# Fitting a nanobody to a mixed hydrophobic and charged site on GlpE

A surface that mixes hydrocarbon with charge poses a chemical problem: a binder must cover the greasy side chains without stranding the charged ones away from water or a partner. The site studied here, on the thiosulfate sulfurtransferase GlpE from Peptostreptococcaceae, set leucines, valines and a methionine beside a lysine and an aspartate. The binder was a 117-residue nanobody.

Target sequence: MLIMNVNILNSRKISEMVKNNEFKLIIDLREEELYLVGHLPEAVNIPTGEINDNLEHIRSITNEGILLYCANGNQSVTVGKVLLLDGFNNIYSLANGIKNYKYELYK

Starting nanobody: EVQLVESGGGLVQPGRSLTLSCAASGFSVSTTLMGWYRQAPGKQRELVAAILYDKTQYADSVKGRFTISRDNAKNSIYLQMNSLRPEDTALYYCAAEVDIHLPFDYWGQGTQVTVSS

The two are predicted to dock like this:
């Protein structure tokens, strides 16, 4: 069955899932300078414009259980749909982006 | 007002081809997740093909036979159906995810495809 829904979750639920190691990969879609200032625990940085060039690398890590986030939450939903169309599953997005993330960030 | 209008359905013999069209208004197909669904009598509606930007995906039952495409100038999507089989008989719907936060929120009225010997 072909499913095209990105799971959009709020800051509290995402932080709970991060604490419980429920994501196989966490991708920060922002530019590197913002990532270096602060990012979600264990997030890797792949800017939105580099996603297509990194699809096989991402797939080598996992084809499911991926959290995407950006500054305000819109690009992560769009990138999530691109991943779903490329055969990935169980894709998540942080609602309202990292700007609204109220929990610990790493540097 | 968002509208989706399908056309191109009909009665065809097995092994033949048919092209469905969906003309959209009220939004741009170029940046919108679009899909073709079908529903056969007594069955659940299923997503057959989807397109967003340069990415496409198909249900396993139609891979290699059906092709979804988009014409941004006409604000339309198409479904080229080759090597049609009786089990492809269904009402075919064009669908759009106009609000990116909602699952497919707009639908056409459907166009009937009947494959019969």
């Amino acid at each position: 069955m072909l499913i095209m829904n990105v799971n959009i979750l709020n800051s509290r639920k995402i932080s709970e899932m991060v604490k419980n190691n429920e994501f196989k990969l966490i991708i920060d879609l922002r530019e590197e300078e913002l990532y270096l200032v602060g990012h979600l625990p264990e997030a890797v940085n792949i800017p939105t414009g580099e996603i297509n060039d990194n699809l096989e690398h991402i797939r080598s890590i996992t084809n499911e259980g991926i959290l995407l986030y950006c500054a305000n939450g819109n690009q992560s939903v769009t990138v999530g749909k691109v991943l779903l169309l490329d055969g990935f599953n169980n894709i998540y997005s942080l609602a309202n982006g990292i700007k609204n993330y109220k929990y610990e960030l790493y540097k | 007002e968002v509208q989706l209008v399908e056309s191109g359905g009909g009665l065809v013999q097995p092994g033949r081809s048919l092209t469905l069209s969906c003309a959209a208004s009220g939004f741009s197909v170029s940046t919108t997740l679009m899909g073709w669904y079908r529903q056969a009598p007594g069955k659940q509606r299923e997503l057959v093909a989807a397109i967003l930007y340069d990415k496409t995906q198909y249900a396993d039952s139609v891979k290699g036979r059906f092709t979804i495409s988009r014409d941004n100038a006409k604000n339309s999507i198409y479904l080229q159906m080759n090597s049609l089989r009786p089990e492809d008989t269904a009402l075919y719907y064009c669908a759009a995810e106009v609000d990116i936060h909602l699952p497919f929120d707009y639908w056409g009225q459907g166009t009937q495809v009947t494959v019969s010997s």

Nothing was measured in a laboratory: all structures and outcomes were computed predictions. Residues are numbered sequentially along each chain, without an antibody numbering scheme.

In the starting model, binder residues from the framework and all three CDR loops met L2 and M4, in a target loop, and K81, V82, L85 and D86, on a target helix. Each round compared one edit with the parent, the best design up to that point.

## Round 1: H101Y

Binder H101, in CDR3, only grazed target I8, N74 and V77. The H101Y variant's predicted engagement with the target remained steady, so the parent was kept. Tyrosine packed against I8 and V77 and hydrogen-bonded to N74. Elsewhere, binder K55 gained packing against target D86, while binder F104 lost target M4. These gains and losses may have cancelled.

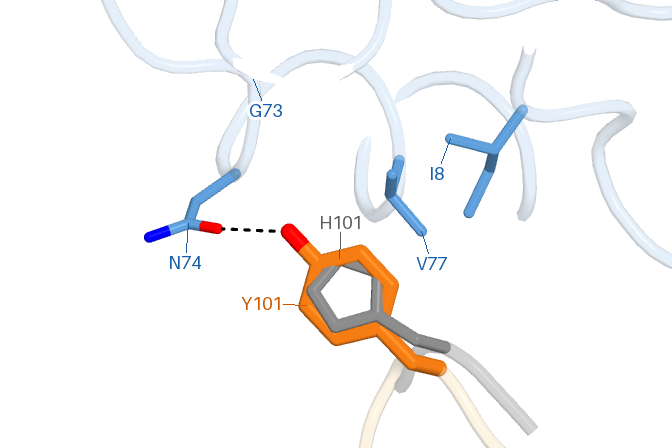
H101Y, with the old side chain in gray, the new one in orange, and target I8, G73, N74 and V77 in blue. These views use one predicted model apiece and draw its polar contacts as dashes; the text follows the consensus of the predictions, so the two can differ.

## Round 2: L52A

Binder L52, in CDR2, rested against target K81 and L85. In the L52A variant, predicted recognition of the target was poorer, and leucine stayed. No reliable pose emerged, but alanine was probably too short to cover L85 and the hydrocarbon stem of K81.

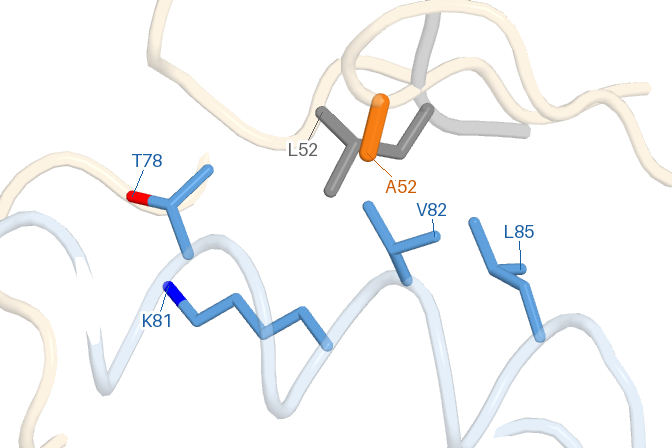
L52A beside target T78, K81, V82 and L85.

## Round 3: L52W

The same leucine, lying against target K81 and L85, was next replaced by tryptophan. Modeling suggested that L52W loosened binding relative to the parent, and the edit was dropped. Its contacts were uncertain. With both a smaller and a larger side chain disfavored, the position appeared to suit a hydrophobic group of intermediate size.

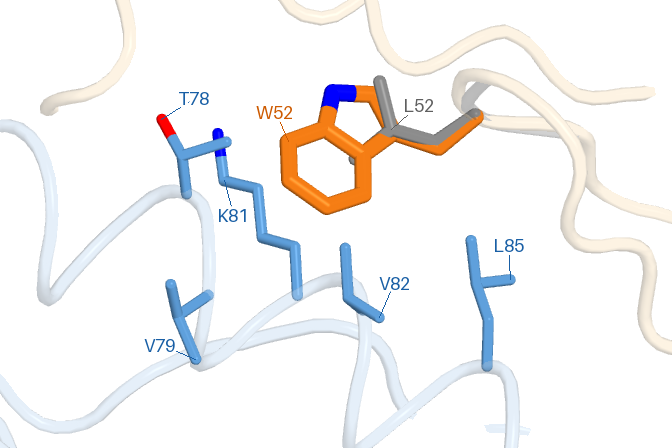
L52W, laid onto the parent's pose, with target T78, V79, K81, V82 and L85.

## Round 4: I51P

Binder I51, in CDR2, made only marginal contact with target L85. After I51P, the nanobody was predicted to bind more loosely, so isoleucine was retained. The variant could not be placed with confidence. Proline restricts the backbone and lacks an amide hydrogen, so it may have distorted the strand leading into CDR2.

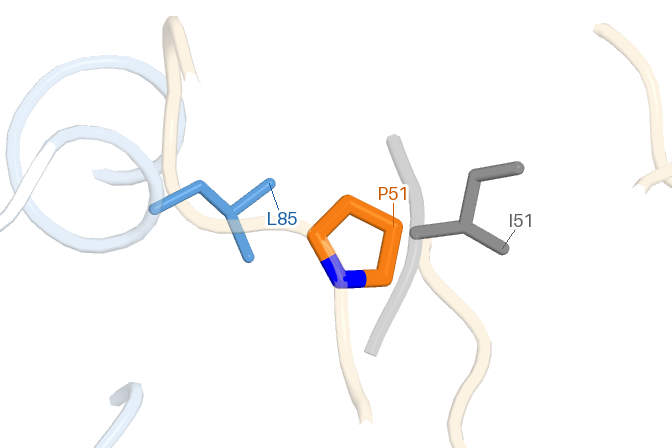
I51P, laid onto the parent's pose, with target L85.

## Round 5: F104Y

Binder F104, in CDR3, lay against target M4. The F104Y variant seemed, in the prediction, to bind less strongly than the parent and was set aside. There was no dependable pose to inspect. Since round 1 had lost the M4 contact without a net penalty, an awkwardly placed hydroxyl was perhaps a likelier cause than lost packing alone.

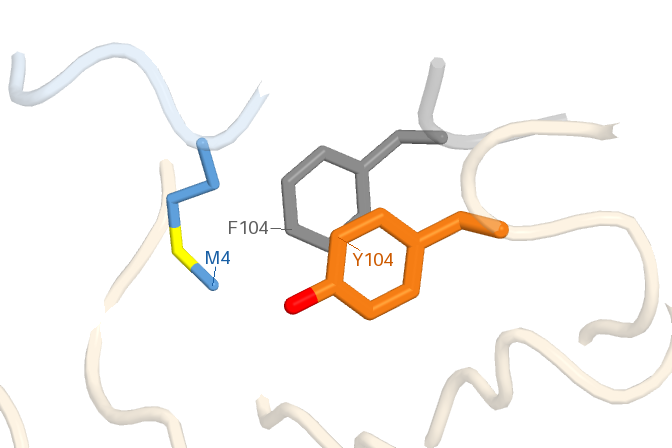
F104Y beside target M4.

## Round 6: A50F

Binder A50, in CDR2, lightly brushed target M4 and L85. The A50F variant's predicted engagement with the target faded, and alanine stayed. The new contacts were unresolved, but a phenyl ring may have crowded the interface. A light contact need not mean there is room to fill.

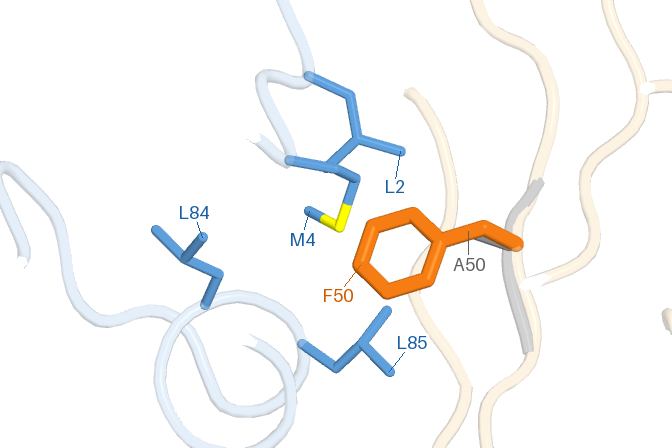
A50F, laid onto the parent's pose, with target L2, M4, L84 and L85.

## Round 7: Y58H

Binder Y58, in CDR2, scarcely reached target L2. In the Y58H variant, predicted recognition of the target was better, and it became the parent. Histidine made equally little contact with L2. Binder framework residue L47 gained packing against target M4, while binder F104 lost it. The benefit may have been indirect, since the contacts at position 58 did not explain it.

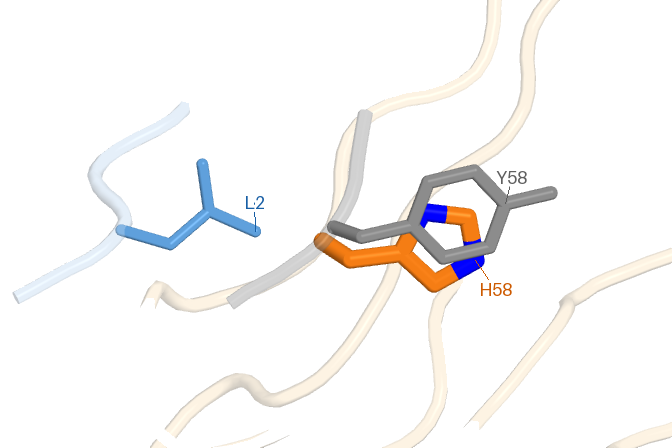
Y58H beside target L2.

## Round 8: E97Y

Binder E97, in CDR3, formed a salt bridge with target K81. Modeling suggested that E97Y greatly loosened binding relative to the parent, so glutamate was kept. No trustworthy pose was obtained. A neutral, bulky tyrosine could not replace the carboxylate, and probably left the lysine without a countercharge at the interface.

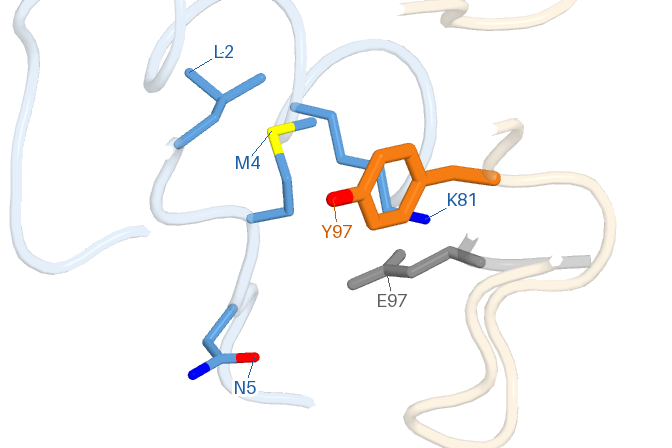
E97Y with target L2, M4, N5 and K81.

## Round 9: T56Y

Binder T56, in CDR2, just skimmed target L85. After T56Y, the nanobody was predicted to bind more tightly, making T56Y+Y58H the parent. Tyrosine also only skimmed L85, and no contacts changed elsewhere, which left the gain unexplained.

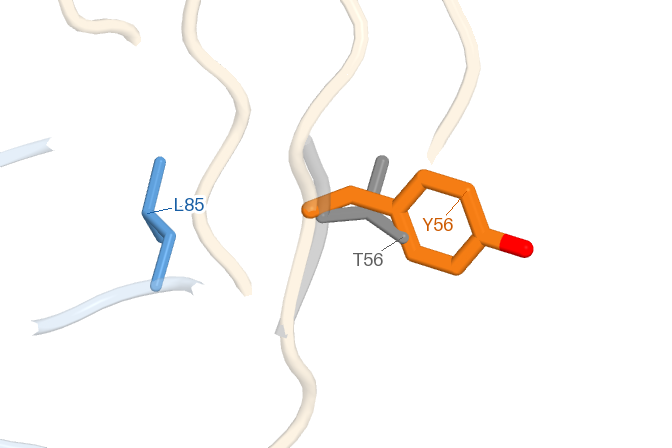
T56Y near target L85.

## Round 10: Q57L

Binder Q57, in CDR2, packed against target L2 and L85. In the model, the Q57L variant seemed to bind far less strongly than the parent, and it was discarded. Yet leucine kept both contacts, and binder L52 regained packing against target L85, so the contacts did not account for the loss. Possibly the position needed a polar tip, despite its hydrophobic neighbors.

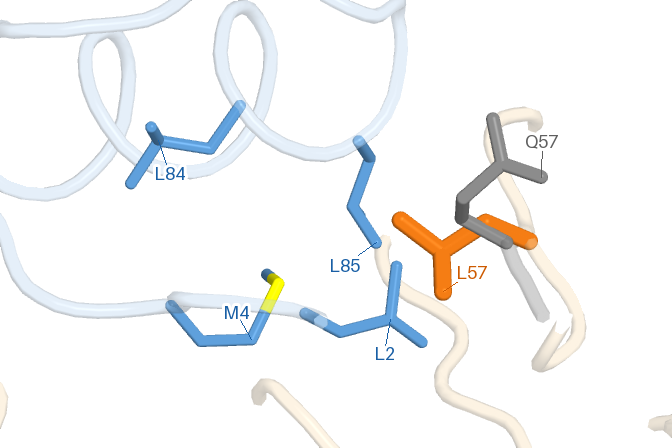
Q57L with target L2, M4, L84 and L85.

## Round 11: Q57R

The same glutamine, against target L2 and L85, was then changed to arginine. The Q57R variant's predicted engagement with the target held steady, and glutamine stayed. Arginine packed against target L2, L85 and G87 and hydrogen-bonded to the backbone of target L84 and F88. Glutamine and arginine both carry a hydrogen-bonding tip on a flexible stem, which may explain why both outperformed leucine. Arginine's extra contacts brought no evident advantage.

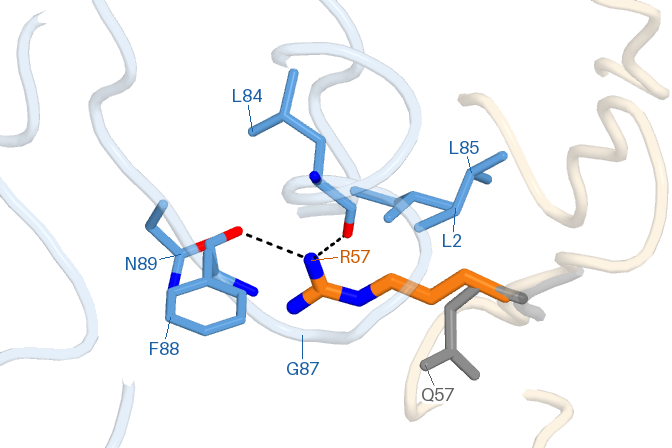
Q57R with target L2, L84, L85, G87, F88 and N89.

## Round 12: I51Y

Binder I51 still had only a glancing contact with target L85. In the I51Y variant, predicted recognition of the target was intact, and the parent was unchanged. Tyrosine touched L85 just as lightly. Tolerance of so large a ring supported the inference that proline's penalty had come from the backbone.

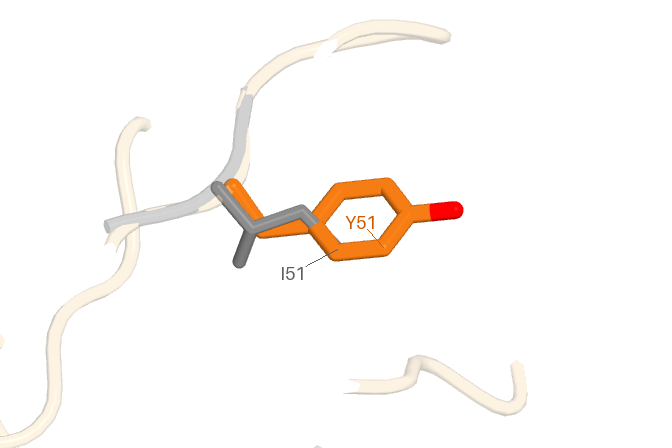
I51Y, with no target residue close enough to be drawn.

## Round 13: L33F

In the parent, binder L33 of CDR1 sat against target M4 and K81. The modeled complex suggested that L33F tightened binding, and the edit was carried forward. Phenylalanine kept both contacts and also reached target L85, while binder I100 traded packing against target N74 for K81. The broader ring probably covered more of the nonpolar patch formed by the methionine, the leucine and the lysine's stem.

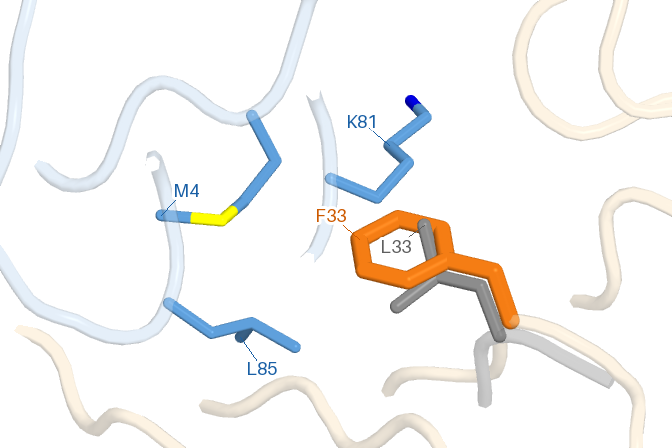
L33F with target M4, K81 and L85.

## Round 14: H101F

Binder H101 by now packed against target N74 and V77 and hydrogen-bonded to N74 and the backbone of target G73. After H101F, the nanobody was expected to bind as before, so histidine stayed. Phenylalanine kept the packing without the hydrogen bonds, and binder I100 shifted from target K81 back to N74. Together with round 1, this suggested that an aromatic ring sufficed here and that its hydrogen bonds added little.

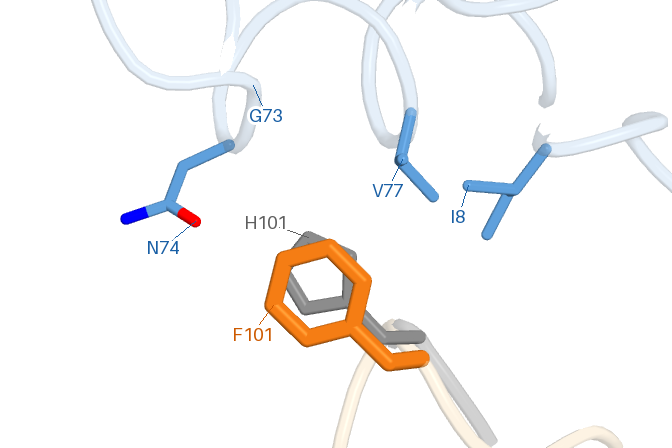
H101F with target I8, G73, N74 and V77.

## Round 15: F33Y

Binder F33 covered target M4, K81 and L85. The F33Y variant seemed, by computation, to bind far less strongly than the parent, and phenylalanine was retained. Tyrosine still met K81 and L85 but exchanged packing against M4 for a hydrogen bond to its backbone. Binder I100 lost packing against target V77 and K81, while gaining contact with target N74 and a backbone hydrogen bond to K81. The new bonds probably failed to repay the cost of burying a hydroxyl and disturbing the packing.

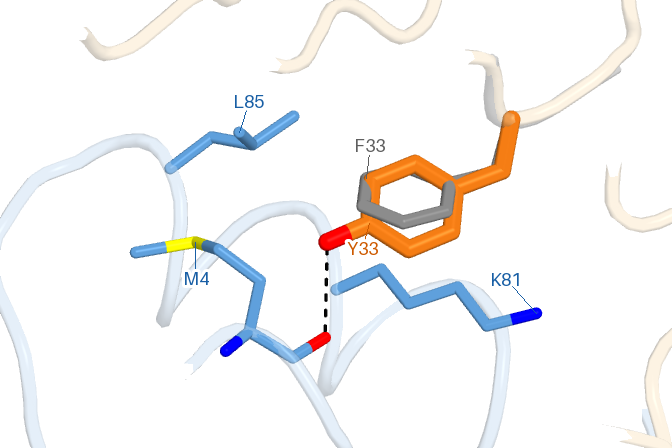
F33Y with target M4, K81 and L85.

## Round 16: Y56H

Binder Y56 lay just within reach of target L85. The Y56H variant's predicted engagement with the target remained steady, and tyrosine was kept. Histidine's contact was similarly faint. Either ring may have supported the local CDR2 structure better than threonine, although the contacts offered no evidence for this.

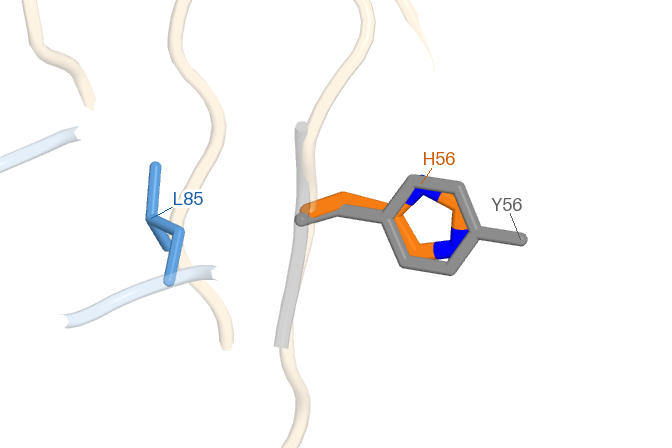
Y56H near target L85.

## The combination L33F+T56Y+Y58H

The best design in the series carried L33F+T56Y+Y58H. Its predicted binding was far better than that of the start, and its interface was modeled with moderate confidence.

Final nanobody: EVQLVESGGGLVQPGRSLTLSCAASGFSVSTTFMGWYRQAPGKQRELVAAILYDKYQHADSVKGRFTISRDNAKNSIYLQMNSLRPEDTALYYCAAEVDIHLPFDYWGQGTQVTVSS

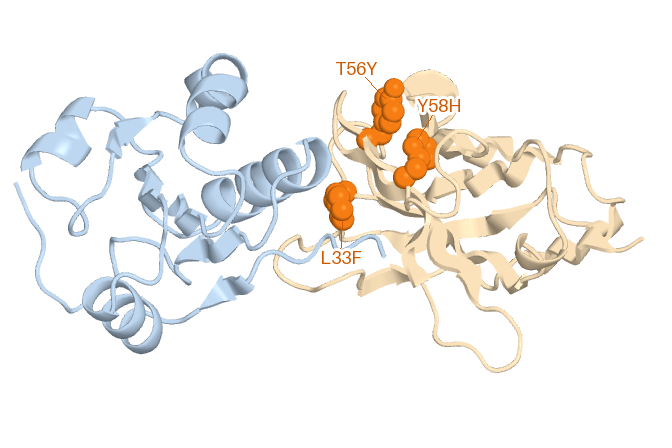
The final complex, with the target in pale blue, the binder in pale orange, and the side chains changed by L33F+T56Y+Y58H as orange spheres.

## What this target wants from a binder

The predictions favored nonpolar cover over target M4, L85 and the stem of K81, together with partners for the nearby charges. Phenylalanine was the best residue tried at binder position 33, as was leucine at 52. Binder E97 paired with target K81, and position 57 favored a long side chain with a polar tip, either glutamine or arginine. Position 101, beside target N74 and V77, accepted all three aromatic rings tried. Tyrosine or histidine at 56 and histidine at 58 were favored despite minimal contact.

Other binder residues contributed to the final model but were never varied: L47 against target L2 and M4, Y53 against target T78, and I100 against target V77, T78 and K81. Binder K55, also unvaried, lay across target V82 and L85 and formed a salt bridge with D86.

The predictions most strongly disfavored tyrosine in place of the binder's glutamate at 97, leucine at 57, and a hydroxyl on the ring at 33. They also argued against alanine or tryptophan at 52, proline at 51, phenylalanine at 50 and tyrosine at 104.